# Fitting a nanobody to a salmonid Ig-like domain

A surface made of β-strands poses a mixed chemical problem. Its exposed backbone needs hydrogen-bond partners, while its side chains, at this site, put greasy isoleucine and valine beside charged lysine, arginine and glutamate. The target is an Ig-like domain-containing protein from Salmoninae, and the binder is a nanobody.

Target sequence: GEPSMELLLVPNEELSGSGTQKLMCSGRGFNPQIKWLSGSNQRSAADNERRMREDGHVAVTSHITVTQQEWNEGKDFICEVIDKDLQKIVRKSTSLCTGSL

Starting nanobody: QVQLQESGGGLVQAGGSLRLSCAASGNISGISITGWYRQAPGKERELVASITTTGVTLYADSVKGRFTISRDNAKNTVYLQMNSLKPEDTAVYYCAASTYRDDEVYNLWSVPMDYWGQGTQVTVSS

Modelled complex:
């Protein structure tokens, strides 16, 4: 098996009016863990959720909130899914330049 | 683009300790994984330990419990603390780094490394 992931912008009215952008990352595997990066610095998640699915795979979901200033400056935000049981890693990144325009 | 400079090698007696350092410079924002490899005379280069920028570590079975990899993100430096050294740890130790690639799944044991240091000799006498 291989881990899989998605990285999405979260659209909502609060984000458009509040000066922040919310990002959501999900990962799947046997023992997946999500980490967030901006540049070389790890970011703390706003929340994390972990579920065992009926097929025996584990799904994890994590969110971060970034300021609209950081987003508008074109910073890259990276979600990293590491599965230590599979000993595999996958990453996706997003930014104003690559993910939304 | 990225330069890696190892230091800390040398001669040490069995049972002793050494700490290797790998300082990264240049365009380092793209580094995702840093690893220590070693090559003994007549043998193939092998992964000893690696660490992601988020602190997730991997160790070869032959060094588990004796070696510790760590990173100092402020100094862009990765360390290998080598304790309880044995003559079979004698090798040239190389620092290597892999850059980030979107949507590619890697086995942690076989991450392709884009940049390599010159190596530092570790010699463990019996």
């Amino acid at each position: 098996g291989e881990p899989s992931m998605e990285l999405l912008l979260v659209p909502n009215e609060e984000l458009s009016g509040s000066g922040t952008q919310k990002l959501m990352c999900s990962g799947r595997g046997f023992n997946p863990q999500i980490k967030w990066l901006s540049g070389s610095n790890q970011r703390s998640a706003a929340d994390n959720e972990r579920r065992m699915r009926e097929d025996g795979h584990v799904a994890v979901t994590s969110h971060i909130t970034v300021t609209q200033q950081e987003w508008n400056e074109g910073k890259d935000f990276i979600c990293e899914v590491i599965d230590k049981d599979l000993q595999k890693i996958v990453r996706k990144s997003t930014s104003l330049c690559t993910g939304s325009l | 683009q990225v330069q890696l400079q190892e230091s800390g090698g040398g001669l040490v007696q069995a049972g002793g300790s050494l700490r290797l350092s790998c300082a990264a410079s240049g365009n380092i924002s793209g580094i995702s994984i840093t690893g220590w490899y070693r090559q003994a005379p007549g043998k193939e280069r092998e992964l000893v330990a690696s660490i992601t920028t988020t602190g997730v570590t991997l160790y070869a079975d032959s060094v588990k419990g004796r070696f510790t990899i760590s990173r100092d993100n402020a100094k862009n430096t990765v360390y290998l603390q080598m304790n309880s050294l044995k003559p079979e740890d004698t090798a040239v130790y190389y620092c290597a780094a892999s850059t980030y690639r979107d949507d590619e799944v890697y086995n942690l044991w076989s991450v392709p490394m884009d940049y390599w240091g010159q190596g530092t000799q570790v010699t463990v006498s019996s």

All structures and outcomes here are computed, and none has been confirmed by experiment. Numbering runs sequentially along each chain rather than following an antibody scheme. Each mutant is made from, and compared with, the template, meaning the best design so far.

## T54Q/L108R

Problem: In the binder's CDR2 loop, Thr54 rests on target Lys35, Leu37 and Gln42 and hydrogen-bonds to Glu80. In CDR3, Leu108 pairs backbones with target Gln87 and lies against it and Ile89. What happens with glutamine and arginine in their places?

Solution: Predicted affinity decreases sharply, and no reliable binding geometry emerges. Longer polar side chains may fit these spots poorly, though their effects cannot be separated here.

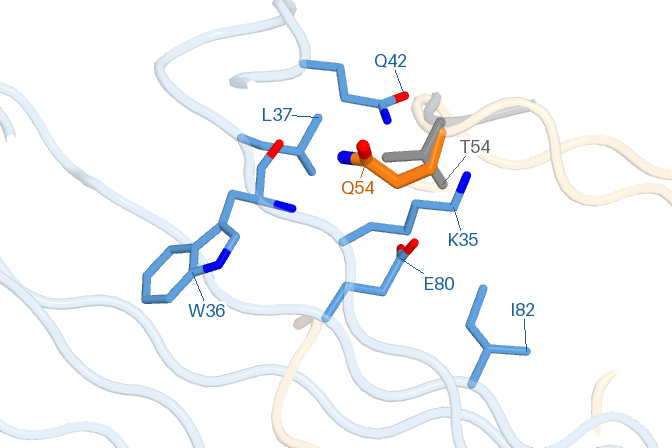
T54Q laid onto the template's pose, with the old side chain gray, the new one orange, and target residues including Lys35, Leu37 and Glu80 blue. Each close-up shows one of several predicted models, with close polar atoms joined by dashes; the description keeps to bonds found in a majority of the models.

## T53L/L108T

Problem: Thr53 in CDR2 only grazes target Leu37, while binder Leu108 covers target Gln87 and Ile89. What does exchanging their residue types do?

Solution: The mutant ranks worse, and its placement is uncertain. Threonine may cover target Ile89 less well than leucine, but either mutation could be responsible.

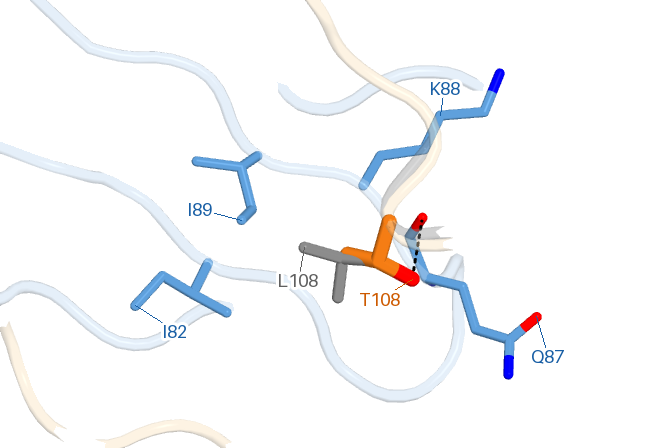
L108T beside target Gln87, Lys88 and Ile89.

## I28T

Problem: Ile28 in CDR1 has no consistent contact with the target. Does a polar threonine make a difference?

Solution: The mutation is predicted to be tolerated, with no gain, so the template stays. Thr28 just brushes target Ser40 and probably sits too far out to matter.

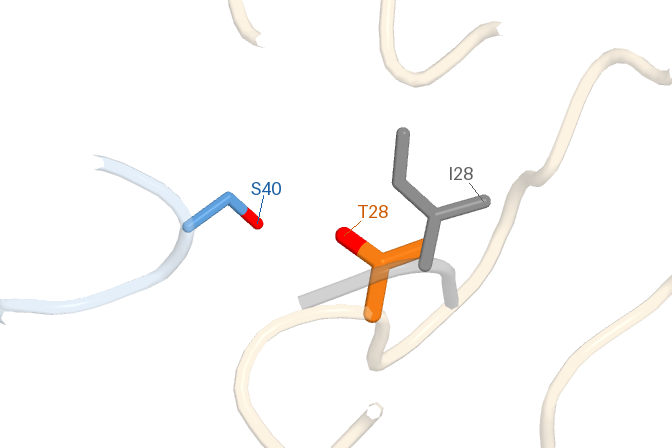
I28T near target Ser40.

## Y100S/V105I

Problem: In CDR3, Tyr100 leans on target Arg91, and Val105 nestles among target Glu2, Pro3, Lys88 and Val90. How do serine and isoleucine compare?

Solution: The pair underperforms in silico and gives no dependable pose. Losing the ring against the arginine, or crowding the valine's space, could account for it.

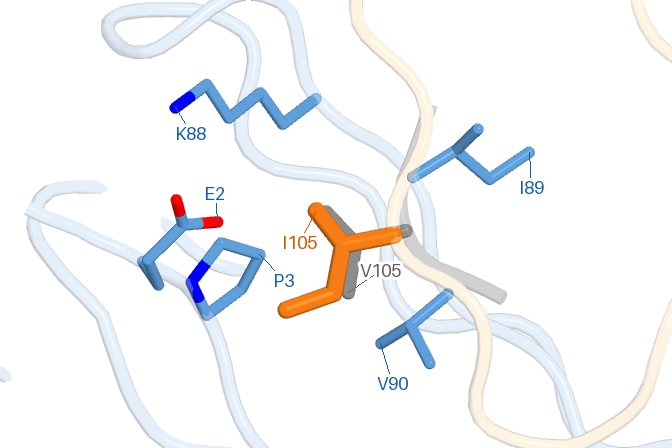
V105I among target Glu2, Pro3, Lys88 and Val90.

## T54N

Problem: Binder Thr54 combines packing on target Lys35, Leu37 and Gln42 with a hydrogen bond to Glu80. How does asparagine fare there?

Solution: It is predicted to bind worse, with its contacts unresolved. Both mutants with an amide here lose ground, suggesting that the spot suits threonine's compact pairing of methyl and hydroxyl.

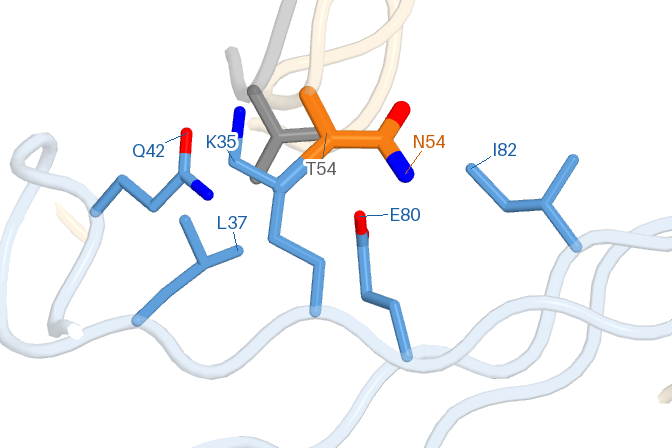
T54N with target Lys35, Leu37, Gln42 and Glu80.

## Y100E

Problem: Binder Tyr100 lies against the target's positively charged Arg91. What does a negative glutamate do in its place?

Solution: Predicted affinity decreases, and the complex is too uncertain to show a salt bridge. Opposite charge alone seems insufficient to replace the ring.

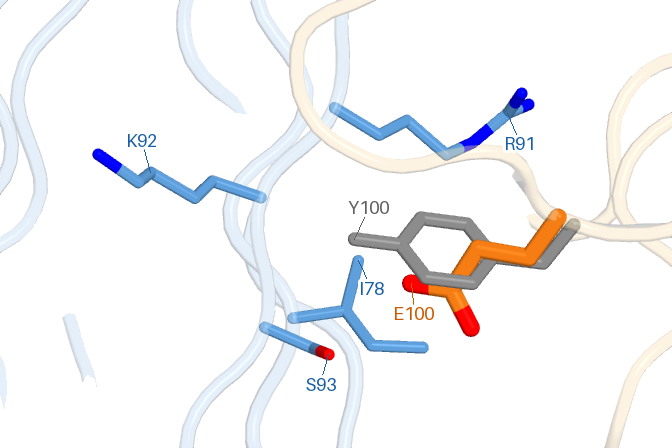
Y100E near target Ile78 and Arg91.

## S29T/Y100D

Problem: Ser29 in CDR1 skims target Gly39, and binder Tyr100 contacts target Arg91. What if they become threonine and aspartate?

Solution: The mutant ranks about level, and the template is unchanged. Thr29 has no stable contact, while Asp100 forms a salt bridge with target Arg91. Binder Thr53 gains a hydrogen bond to that arginine, and Thr54 a backbone hydrogen bond to target Lys35. However, binder Ser32 loses its bond to Arg91, and Asp103 its salt bridge to target Lys92. The gains and losses may cancel.

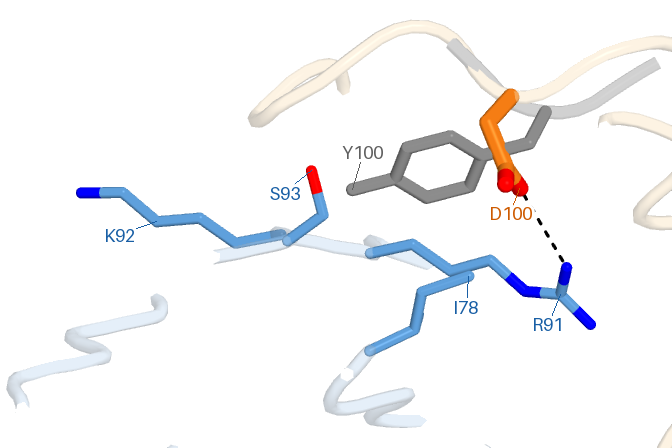
Y100D with target Ile78, Arg91, Lys92 and Ser93.

## V105L/Y106F

Problem: Binder Val105 touches target Glu2, Pro3, Lys88 and Val90, and its neighbor Tyr106 pairs backbones with target Ile89. What follows from leucine and phenylalanine here?

Solution: Together they are predicted to be severely damaging, leaving no trustworthy pose. Leucine lacks valine's strand-favoring β-branch and phenylalanine lacks the hydroxyl, and either loss might matter.

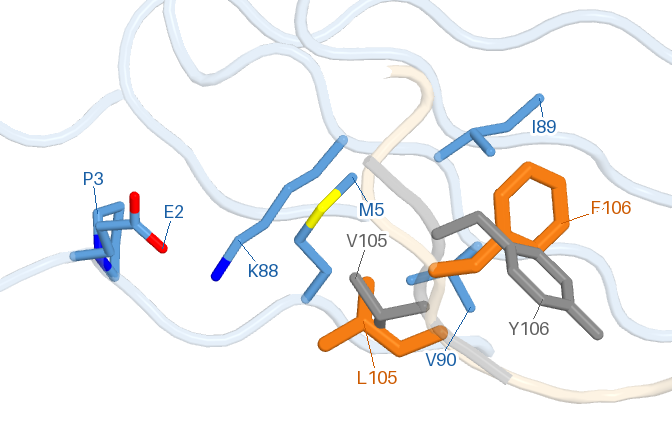
V105L/Y106F near target Glu2, Pro3, Lys88, Ile89 and Val90.

## T57P/Y100W

Problem: Thr57 in CDR2 makes no lasting target contact, whereas binder Tyr100 rests on target Arg91. How do proline and tryptophan fare?

Solution: This mutant is predicted to bind better and becomes the template. Trp100 keeps the arginine contact and also reaches target Ile78, although binder Val105 loses target Pro3. The larger ring plausibly covers more nonpolar surface. Pro57 stays off the target but could contribute by stiffening its loop.

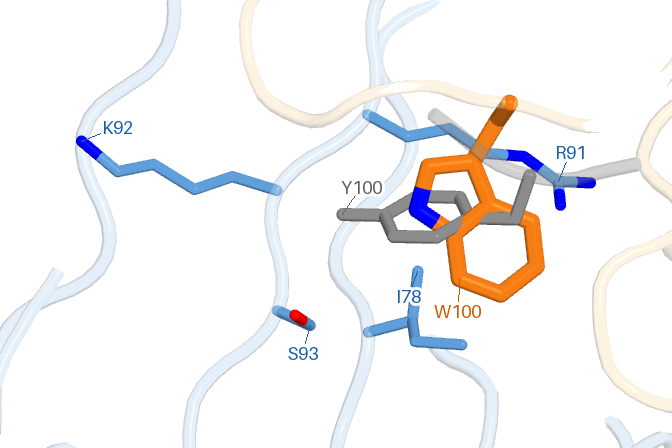
Y100W beside target Ile78 and Arg91.

## V105E

Problem: Binder Val105 now sits against target Lys88 and Val90. What does a glutamate bring?

Solution: Predicted affinity is essentially unchanged, and valine stays. Glu105 forms a salt bridge with target Lys88 but no longer packs against Val90, apparently an even trade.

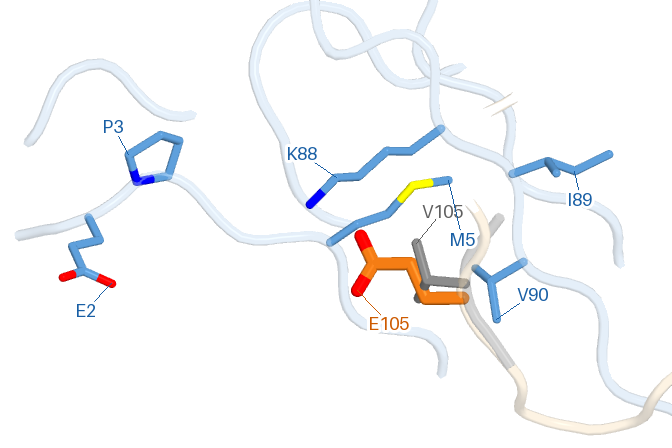
V105E with target Lys88 and Val90.

## E104V

Problem: Glu104 in CDR3 makes only glancing contact with target Ile89 and Val90. Does valine change anything?

Solution: It outperforms the template in silico and is carried forward. Val104 merely brushes target Ile89, Val90 and Arg91, while binder Trp100 gains contact with target Ser93. These contacts explain little, but valine may favor an extended backbone in this stretch.

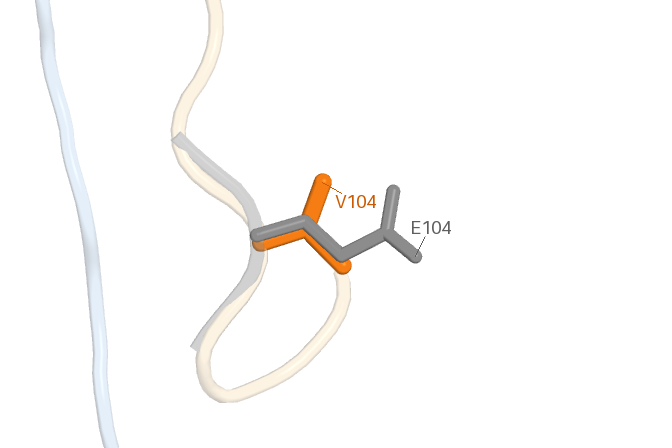
E104V, with no target residue close enough to be drawn.

## L108N

Problem: Binder Leu108 lies on target Gln87 and Ile89 and shares a backbone hydrogen bond with the former. How does asparagine, similar in size but polar, compare?

Solution: The mutant ranks far worse and cannot be placed with confidence. This single mutation points to a need for leucine's nonpolar packing, consistent with the arginine and threonine mutants.

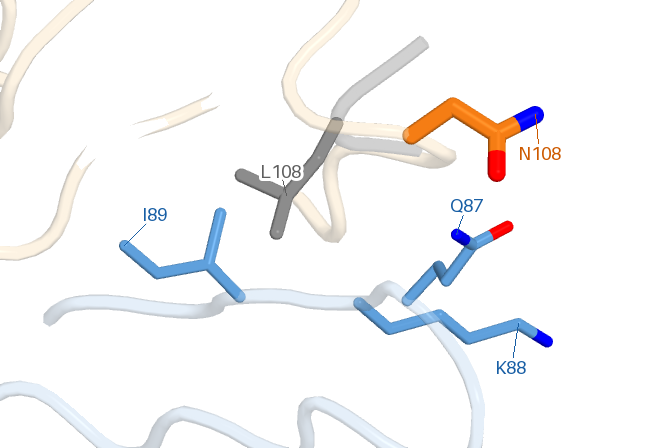
L108N next to target Gln87, Lys88 and Ile89.

## T52F/W109L

Problem: Thr52 in CDR2 lightly touches target Glu80, Ile82 and Ile89. Trp109 in CDR3 lies against target Gln87 and hydrogen-bonds to it. What do phenylalanine and leucine do?

Solution: Predicted affinity decreases steeply. Phe52 finds no steady partner, and Leu109 hardly reaches target Gln87. Binder Thr53 loses its hydrogen bond to target Arg91, and Thr54 loses its bond to target Glu80 and its packing on Gln42. New contacts from binder Trp100 and Asn107 to target Ile89 and Lys88, respectively, do not compensate. The phenyl ring may displace CDR2, though losing Trp109 could matter as much.

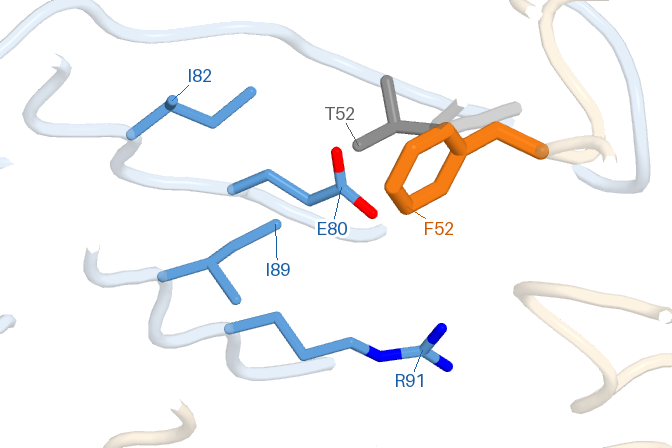
T52F with target Glu80, Ile82, Ile89 and Arg91.

## Y106E/L108I

Problem: Binder Tyr106 and Leu108 pair backbones with target Ile89 and Gln87, and the leucine rests on both. What happens with glutamate and isoleucine?

Solution: The mutant is predicted to bind much worse, with no settled pose. Removing the ring or moving the aliphatic branch might disturb the strand pairing.

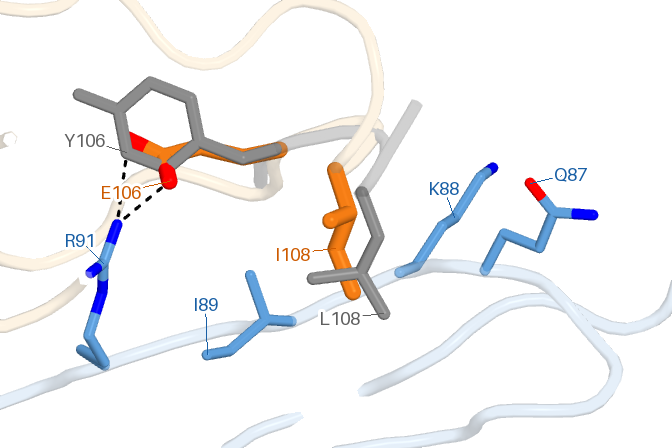
Y106E/L108I along target Gln87, Lys88, Ile89 and Arg91.

## Y106S

Problem: Binder Tyr106 hydrogen-bonds to target Ile89 through its backbone. What if its side chain shrinks to serine?

Solution: The mutation is predicted to be highly damaging, and the binding geometry becomes unreliable. The contact does not explain this, since serine has the same backbone groups. Tyrosine may help hold CDR3 in shape.

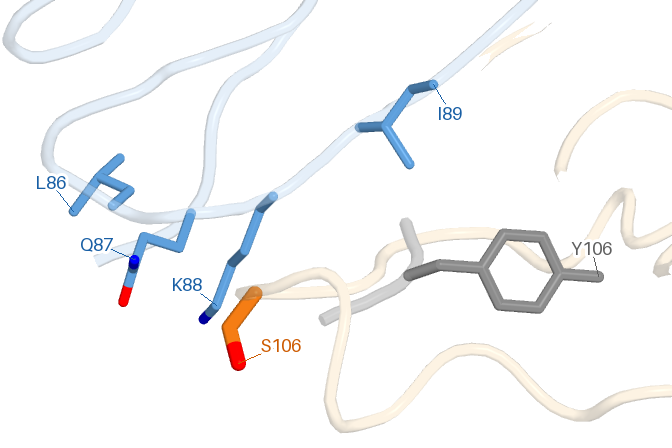
Y106S laid onto the template's pose, near target Leu86, Gln87, Lys88 and Ile89.

## S32L

Problem: In the current template, Ser32 of CDR1 sits against target Arg91. How does a larger, nonpolar leucine fare?

Solution: Predicted affinity increases, making this the template. Leu32 touches both Ile89 and Arg91 of the target. Binder Thr52 also settles onto that isoleucine, and Thr54 gains a backbone hydrogen bond to target Gln42. Binder Trp100 and Val105 lose contact with target Ser93 and Glu2, respectively, but the added nonpolar burial probably outweighs this.

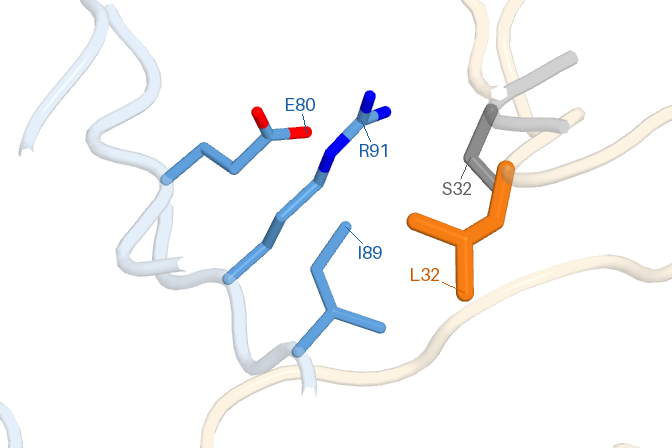
S32L beside target Glu80, Ile89 and Arg91.

## The resulting design: S32L/T57P/Y100W/E104V

The best design carries these four mutations. It ranks far better than the starting nanobody, and its interface is predicted with confidence.

Final sequence: QVQLQESGGGLVQAGGSLRLSCAASGNISGILITGWYRQAPGKERELVASITTTGVPLYADSVKGRFTISRDNAKNTVYLQMNSLKPEDTAVYYCAASTWRDDVVYNLWSVPMDYWGQGTQVTVSS

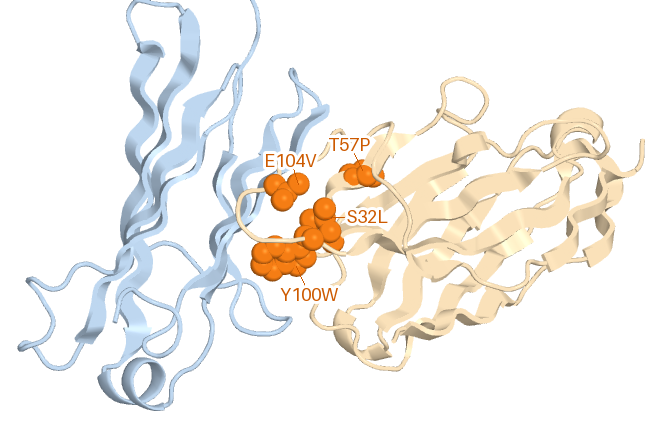
The whole final complex, with the target pale blue, the binder pale orange and the side chains that differ from the start as orange spheres.

## What this target wants

The predictions favor a CDR3 that runs along the target's strand, with binder Asp103, Tyr106 and Leu108 pairing backbones with target Arg91, Ile89 and Gln87. Side chains still count here, as single mutations support keeping tyrosine at 106 and leucine at 108. Valine is preferred over glutamate at 104, while 105 accepts either. At the ends of this stretch, binder Asp102 and Trp109 hydrogen-bond to target Ser93 and Gln87, and binder Asp103 forms a salt bridge with target Lys92, though none of the three is tested alone.

Around target Ile78, Ile89 and Arg91, the predictions favor nonpolar cover from leucine at binder position 32 and probably tryptophan at 100, whose gain comes together with Pro57. In CDR2, they favor a compact threonine at 54 that can both pack and hydrogen-bond to target Glu80.

The changes they disfavor are an amide at 54, glutamate at 100, serine at 106, a polar residue at 108, and the T52F/W109L pair. Even a conservative pair such as V105L/Y106F can carry a large predicted cost, and neither mutant that gains a new salt bridge ranks above its template.